# Reading a minibinder interface on KpsS

A phenylalanine on a loop marks this site on KpsS, a capsular polysaccharide export protein from Burkholderiaceae. Facing it is a helical minibinder of 72 residues. All structures and binding effects here are computed predictions, with no experimental measurements behind them.

Target sequence: MAVRTLLRGRHHRQSEAVTRELLDCGRPYYLFPLQLNSDAQIIVHSPFDGVRDAIDQVIRSFAKHASQDATLVIKNHPFDTGLIEYRRFAMSLARAAGIDGRLRFIDSGHLPTLLQFSRGVVVVNSTVGLSALHHERPLMALGTAIYNMRGLTWQGGLDDFWSNSEPPNMVLYHAFLDYVMHHTQINGDFYTHTGIAMAVKGAVDRLDCVDA

Starting binder: SEEEAKEYMEAFKKNPALLDALELTYFLVAESGDEEKKEKLKEFLRAMADYAEKVEGNLAIRDYFEDMLDFL

Predicted structure:
């Protein structure tokens, strides 16, 4: 795999520059990609009150329990409109915990590359967790998610994740994916093309699928 | 078209659950090996990235869609 090939030659250098800086630093890092605060899974199925509570929990745990050589990289969600507030909140917590030199809050960065080279990933329950598993990264899900199970995610506490986490069982991962794909086909094999069309067409119950 | 991309963008911003649906769909398409669906999805992602950059000037959202392209 050629990391430099993935980072070369783009007119949108901000994302590549941030990613390159993190990789060239050579320090191991854990990735915490943020979810949108209005995400129904966070509000309904998560023990957290929101994104701020997750940030607080992750920073406090990392500060106390992660190796001193590691950094925590928090990546904001591209669709979030509260960027400055989350950055200020996270940096304030890091300063209070004495780890402001070990925290990076980023608004950009090539997510597939950041996942691939991370030491581990923390999510609440976002679909980024599936991408982390694809990249064979140790994963902690703080909330309820369909992939959150023994063999795929760390089932111990967050405090123990930083030093004890293991990569997912890839046999189990592929079996999980096969089950999800099979279940989708059984519930209406046309859901695949309709689901893609609805996602592509902004599926707000319009009959645009007739035009497709 | 730019009007279609605008409608999708507004829908995604208004209802984040549509982003979750898109992400799961794209992930399953990528793992399926179905090259026809992959190519259709790439066309959509390129259009959304282009719209985000050139019409809205939003590089973070442009990168979101380009990151999905790189996975496919």
């Amino acid at each position: 795999m050629a990391v430099r090939t993935l980072l070369r030659g783009r007119h949108h250098r901000q994302s590549e520059a941030v990613t390159r800086e993190l990789l060239d630093c050579g320090r191991p890092y854990y990735l915490f990609p943020l979810q949108l605060n209005s995400d129904a899974q966070i509000i309904v199925h998560s023990p957290f009150d929101g994104v701020r509570d997750a940030i607080d929990q992750v920073i406090r745990s990392f500060a106390k329990h992660a190796s001193q050589d590691a950094t925590l990289v928090i990546k904001n969600h591209p669709f979030d409109t509260g960027l400055i507030e989350y950055r200020r909140f996270a940096m304030s917590l890091a300063r209070a915990a004495g780890i402001d030199g070990r925290l990076r809050f980023i608004d950009s960065g090539h997510l597939p590359t950041l996942l691939q080279f991370s030491r581990g990933v923390v999510v609440v329950n976002s679909t980024v967790g599936l991408s982390a598993l694809h990249h064979e990264r140790p994963l902690m899900a703080l909330g309820t998610a369909i992939y959150n199970m023994r063999g795929l995610t760390w089932q111990g506490g967050l405090d123990d994740f930083w030093s004890n986490s293991e990569p997912p069982n890839m046999v189990l991962y592929h079996a999980f994916l096969d089950y999800v794909m099979h279940h989708t086909q059984i519930n209406g094999d046309f859901y695949t093309h309709t689901g893609i069309a609805m996602a592509v067409k902004g599926a707000v119950d319009r009959l645009d699928c007739v035009d497709a | 078209s730019e009007e279609e991309a605008k409608e999708y963008m507004e829908a995604f911003k208004k209802n984040p659950a549509l982003l979750d649906a898109l992400e799961l769909t794209y992930f399953l398409v990528a793992e399926s090996g179905d090259e026809e669906k992959k190519e259709k999805l790439k066309e959509f992602l390129r259009a959304m990235a282009d719209y985000a950059e050139k019409v809205e000037g939003n590089l973070a959202i442009r990168d979101y869609f380009e990151d999905m392209l790189d996975f496919l």

That phenylalanine, target Phe79, is initially surrounded by binder Met9, Phe12, Lys13, Leu19, Ile61, Tyr64 and Phe65. Below, residues belong to the binder unless labelled as the target's. Each mutant is built on and compared with the running best, at first the starting binder.

## Polar contacts and the helices between them

Problem: Is the p.Asp20Glu, p.Asp70Glu mutant predicted to lose affinity?

Solution: No, predicted affinity is preserved. Glu20 escapes a close approach to negatively charged target Asp39. On helix 4, Glu70 keeps the hydrogen bond to target His110 but loses the salt bridge to target Arg10. The effects may cancel, and neither mutation is kept.

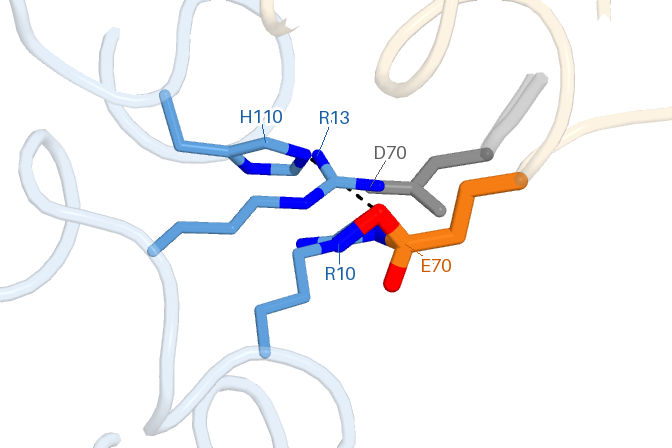
Binder p.Asp70Glu beside target Arg10, Arg13 and His110, with the old side chain gray, the new one orange and target residues blue. These views use one predicted model apiece and draw its polar contacts as dashes; only those that persist from model to model count as bonds in the text.

Problem: Would swapping the running best for the p.Glu31Lys, p.Leu41Phe mutant improve modelled binding?

Solution: No, it is a lateral change and is not kept. Lys31 still touches target Leu177 but gives up the hydrogen bond to target His134. Phe41 reaches target Val200 and Val204, without net benefit.

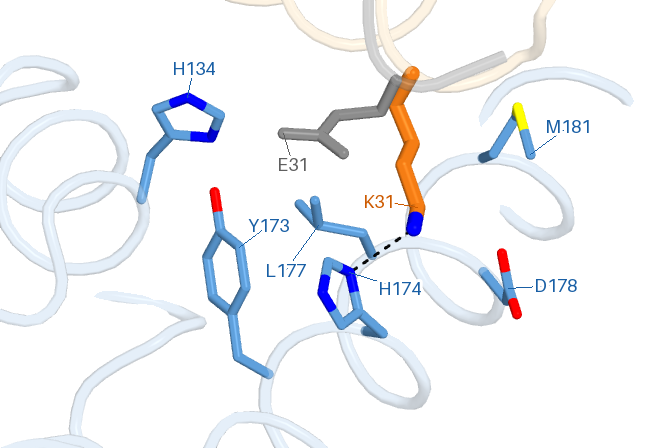
Binder p.Glu31Lys near target His134, Leu177 and Asp178.

Problem: Is predicted binding gained or reduced with p.Asp20Glu and p.Asp70Ser?

Solution: Neither; it is about the same, so the running best stands. Glu20 only grazes the target. Ser70 loses the salt bridge, but its hydrogen bond to target His110 may suffice here.

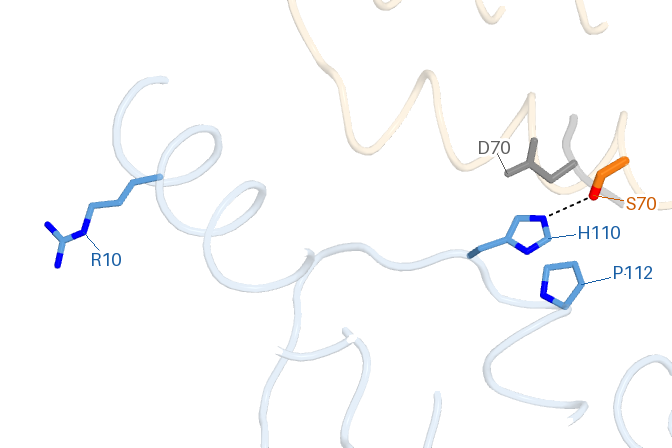
Binder p.Asp70Ser near target Arg10, His110 and Pro112.

Problem: Does the p.Phe12Asn, p.Leu22Ile mutant gain or lose predicted affinity?

Solution: It loses a great deal, and no reliable placement emerges. Phe12 lies against target Phe79 in the running best, whereas Leu22 has no consistent partner. Losing the aromatic ring is a plausible cause, though branched isoleucine could also disturb helix 2.

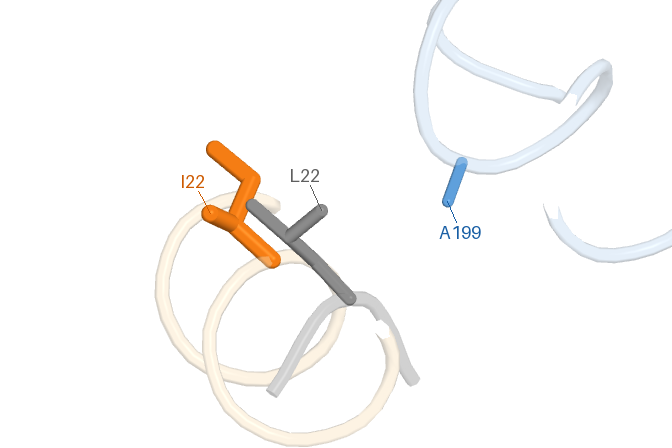
Binder p.Leu22Ile, overlaid on the earlier pose, near target Ala199.

## Along the target's helices

Problem: Is the p.Glu31Arg, p.Arg62Asn mutant expected to lose affinity?

Solution: No, expected affinity holds. Arg31 trades target His134 for hydrogen bonds to target His174 and a salt bridge to target Asp178, while position 62 remains peripheral. The new bonds bring no clear advantage, and neither mutation is kept.

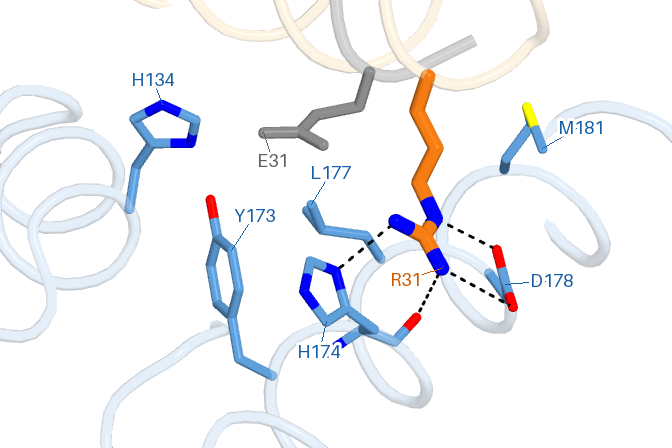
Binder p.Glu31Arg near target His134, His174 and Asp178.

Problem: Would adopting p.Ala11Val and p.Leu18Ile improve predicted binding?

Solution: No, it is a sideways move, and the running best stays. Val11 adds hydrophobic contact with target Val200, Ala203 and Val204, while Ile18 only skims that patch. The contacts do not explain why this fails to help.

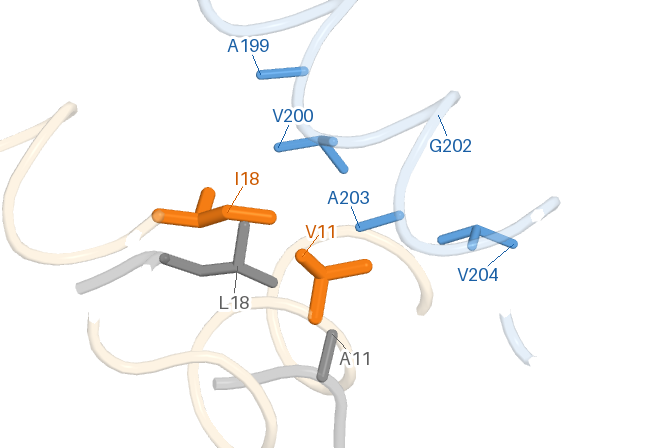
Binder p.Ala11Val and p.Leu18Ile near target Val200, Ala203 and Val204.

Problem: Is computed binding gained or reduced with p.Glu31Met?

Solution: Neither; it is essentially unchanged, and Glu31 stays. Methionine rests against target His134, Leu177 and Met181, so nonpolar contact may compensate for the lost hydrogen bond.

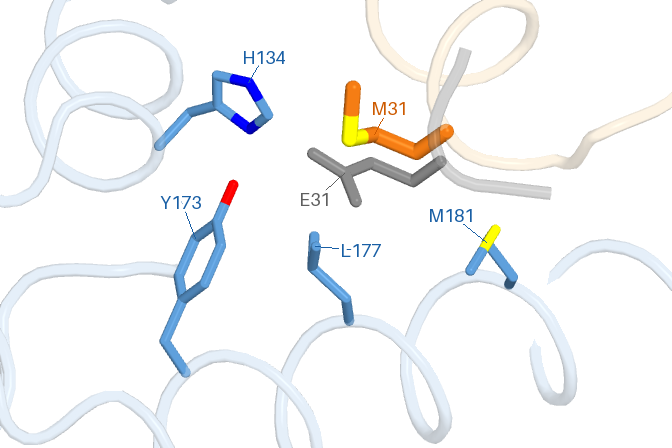
Binder p.Glu31Met near target His134, Leu177 and Met181.

Problem: Does the p.Lys40Glu mutant gain or lose affinity?

Solution: It gains predicted affinity and becomes the running best. Neither side chain at this helix 3 position holds a steady target contact. The binder shifts, with Phe27 meeting target Ser131 and Glu31 switching its hydrogen bond to target His174. Longer-range electrostatics might contribute, but direct contacts leave the gain unexplained.

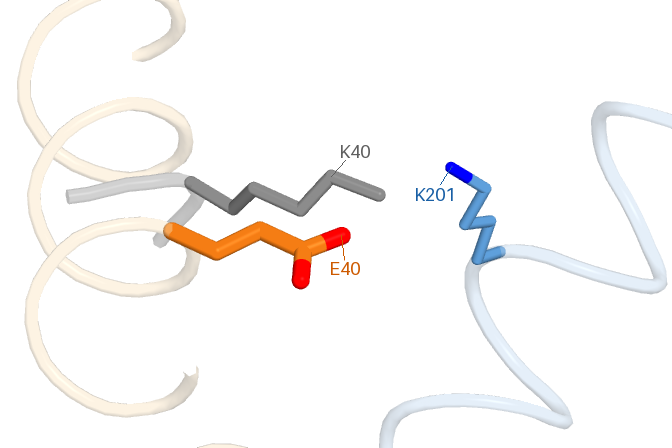
Binder p.Lys40Glu near target Lys201.

## Helix 4 and the target's loops

Problem: Does the p.Ala60Leu, p.Glu66Leu mutant lose affinity?

Solution: No, it gains modelled affinity, and both mutations join the running best. Position 60 moves from target Pro78 to target Asp107 and Ser108. Unlike Glu66, Leu66 lies against target Arg13 and makes a backbone hydrogen bond to it. The leucines may fit these loops more closely, though neither is tested alone.

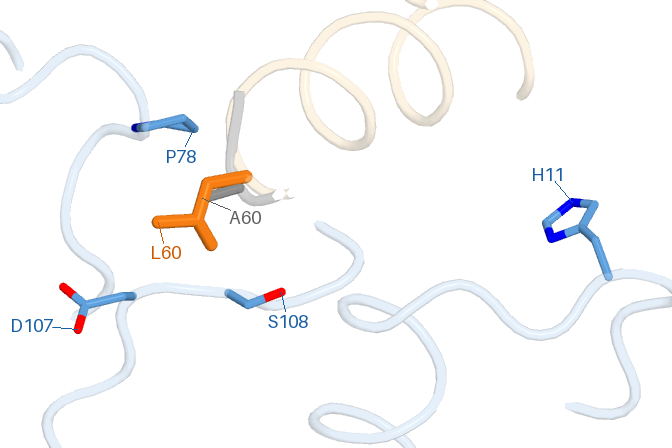
Binder p.Ala60Leu near target Pro78, Asp107 and Ser108.

Problem: Would swapping the running best for the p.Tyr64Gln mutant improve binding?

Solution: No, a large setback is predicted. Tyr64 spans target His77, Pro78 and Phe79, whereas Gln64 touches only the proline. A narrow, flexible amide probably cannot replace the ring's broad face.

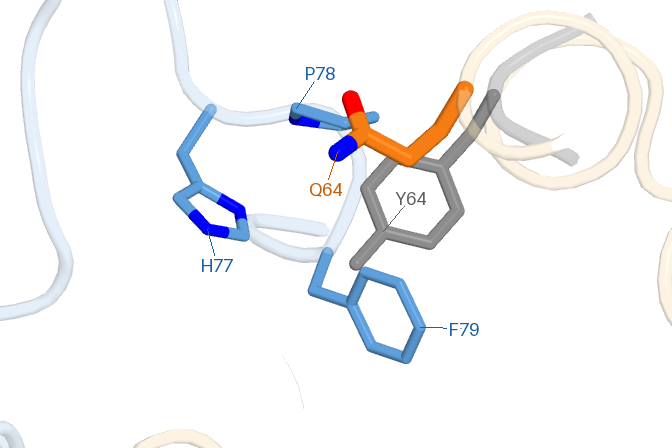
Binder p.Tyr64Gln near target His77, Pro78 and Phe79.

Problem: Is predicted binding gained or reduced with p.Asp70Asn?

Solution: Sharply reduced. Asp70 now forms a salt bridge with target Arg13 and a hydrogen bond with target His110, and neutral Asn70 keeps neither. Serine, tolerated in an earlier background, retains the histidine bond, so the damage may come from losing both links or from greater reliance on charge in this pose.

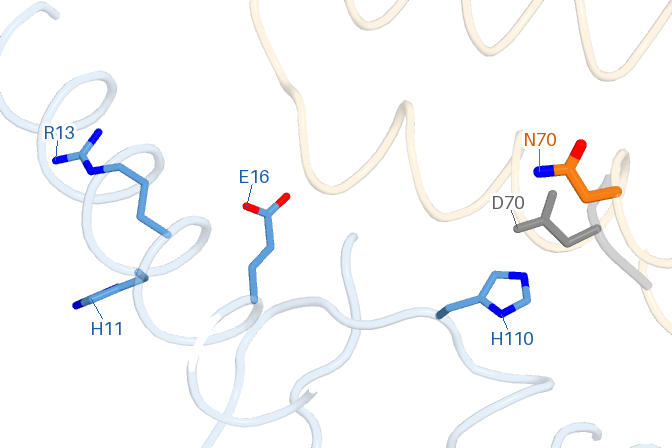
Binder p.Asp70Asn near target Arg13, Glu16 and His110.

## The phenylalanine loop and neighboring surfaces

Problem: Does the p.Leu18Val, p.Val29His mutant gain or lose affinity?

Solution: Neither; computed affinity is about the same, and the running best stands. Shorter Val18 lets go of target Met198, and position 29 has no steady partner either way. Both positions appear peripheral.

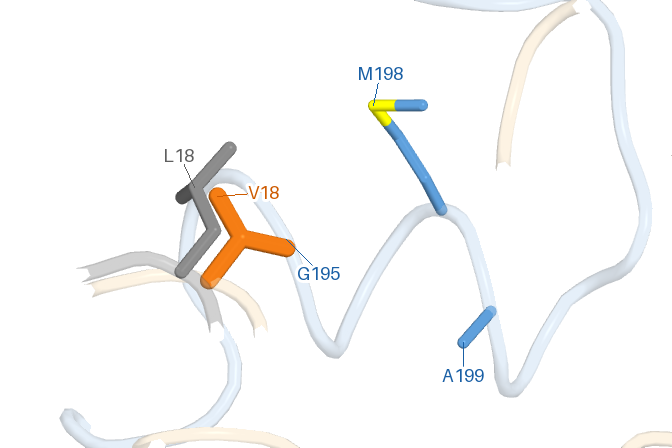
Binder p.Leu18Val near target Gly195, Met198 and Ala199.

Problem: Does the p.Ala11Tyr, p.Phe65Trp mutant lose affinity?

Solution: Yes, predicted affinity falls. Tyr11 finds no lasting contact. Trp65 still meets target Phe79, but Phe12 no longer does. The larger ring may crowd this cluster, although Tyr11 could share the blame.

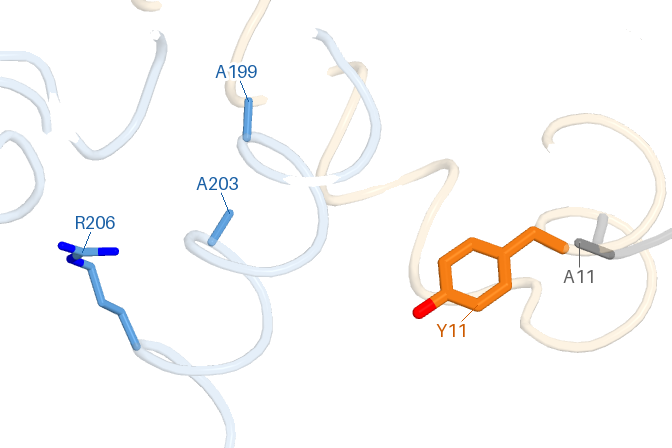
Binder p.Ala11Tyr near target Ala199, Ala203 and Arg206.

Problem: Would adopting p.Tyr64Ile and p.Phe65Met improve modelled binding?

Solution: No, it is a severe setback, leaving no trustworthy pose. Both mutations remove rings from the loop bearing target Phe79. This fits a need for aromatic surface there, without separating their contributions.

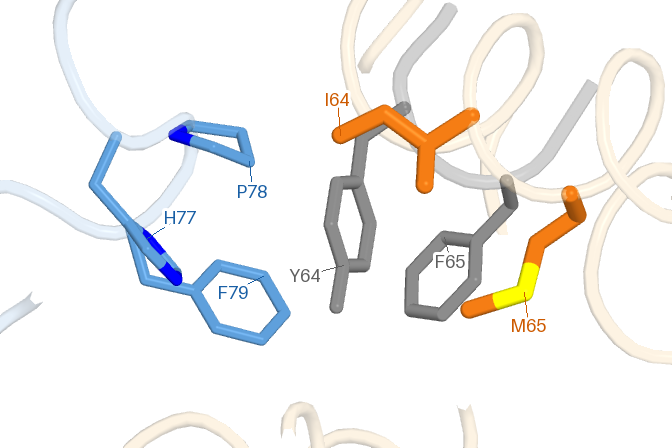
Binder p.Tyr64Ile and p.Phe65Met near target His77, Pro78 and Phe79.

Problem: Is expected binding gained or reduced with p.Leu19Gln?

Solution: Greatly reduced. Gln19 still touches target Phe79 and adds a hydrogen bond to target His77, but the binder shifts and Met9 leaves the phenylalanine. Burying a polar amide probably costs more than the new bond repays.

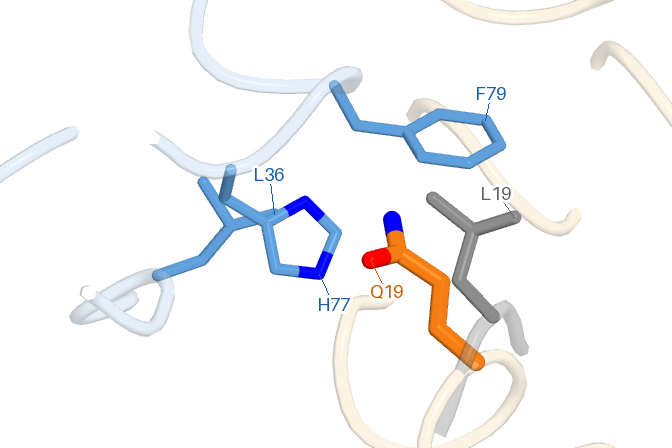
Binder p.Leu19Gln near target Leu36, His77 and Phe79.

## The faces of helices 2 and 3

Problem: Does the p.Glu31Gln, p.Leu41Phe mutant gain or lose affinity?

Solution: It gains predicted affinity and becomes the running best. Gln31 keeps contact with target Leu177, Leu28 takes over target Met181, and Phe41 newly reaches target Val200. Added hydrophobic contact and less negative charge near target Asp178 may both help. Phe41 brings no gain in its earlier pairing with Lys31, so context seems to matter.

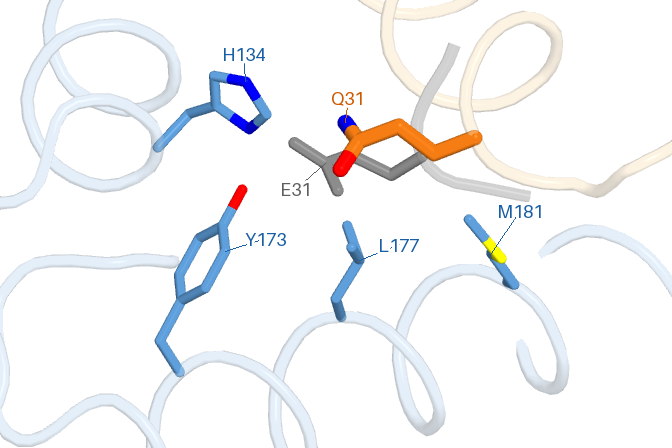
Binder p.Glu31Gln near target His134, Leu177 and Met181.

Problem: Does the p.Pro16Ala, p.Asp20Glu mutant lose affinity?

Solution: Yes, modelled affinity drops. Ala16 keeps contact with target Leu36 and Glu20 gains hydrogen bonds to target Thr127, while Leu60 loses target Asp107. These contacts hardly explain the drop. Since earlier mutants tolerate Glu20, losing proline's rigidity is a possible, untested cause.

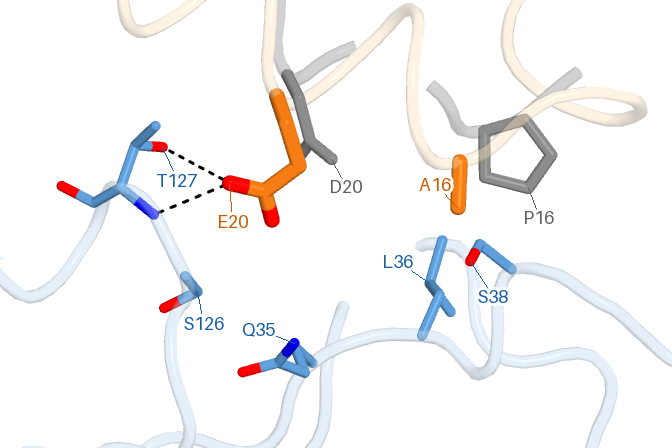
Binder p.Pro16Ala and p.Asp20Glu near target Leu36, Ser38, Ser126 and Thr127.

## The whole interface

The overall best carries p.Glu31Gln, p.Lys40Glu, p.Leu41Phe, p.Ala60Leu and p.Glu66Leu. It is predicted to bind far better than the start, with a confidently modelled interface.

Final binder: SEEEAKEYMEAFKKNPALLDALELTYFLVAQSGDEEKKEEFKEFLRAMADYAEKVEGNLLIRDYFLDMLDFL

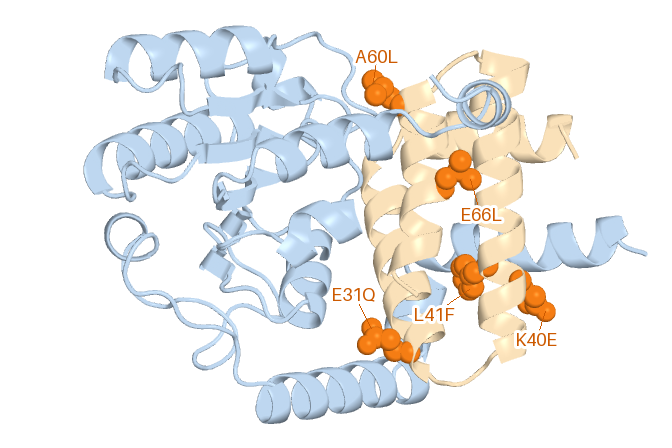
The final complex, with the target pale blue, the binder pale orange and side chains that differ from the start as orange spheres.

The predictions favor a snug hydrophobic enclosure for target Phe79, with aromatic Phe12, Tyr64 and Phe65 beside aliphatic Leu19. On helix 4, they favor Asp70 linking target Arg13 and His110, along with leucines at 60 and 66. On helix 2, the retained but untested Glu23 bonds to target Thr127, while Phe27 and Leu28 cover the surface around target Leu177 and Met181. Gln31 with Phe41 is also favored, as is Glu40, though position 31 accepts varied chemistry.

The predictions argue against polar or ringless replacements in the aromatic cluster, glutamine at 19 and asparagine at 70. More tentatively, they disfavor enlarging Phe65 or replacing Pro16. Extra contacts alone do not ensure better predicted binding.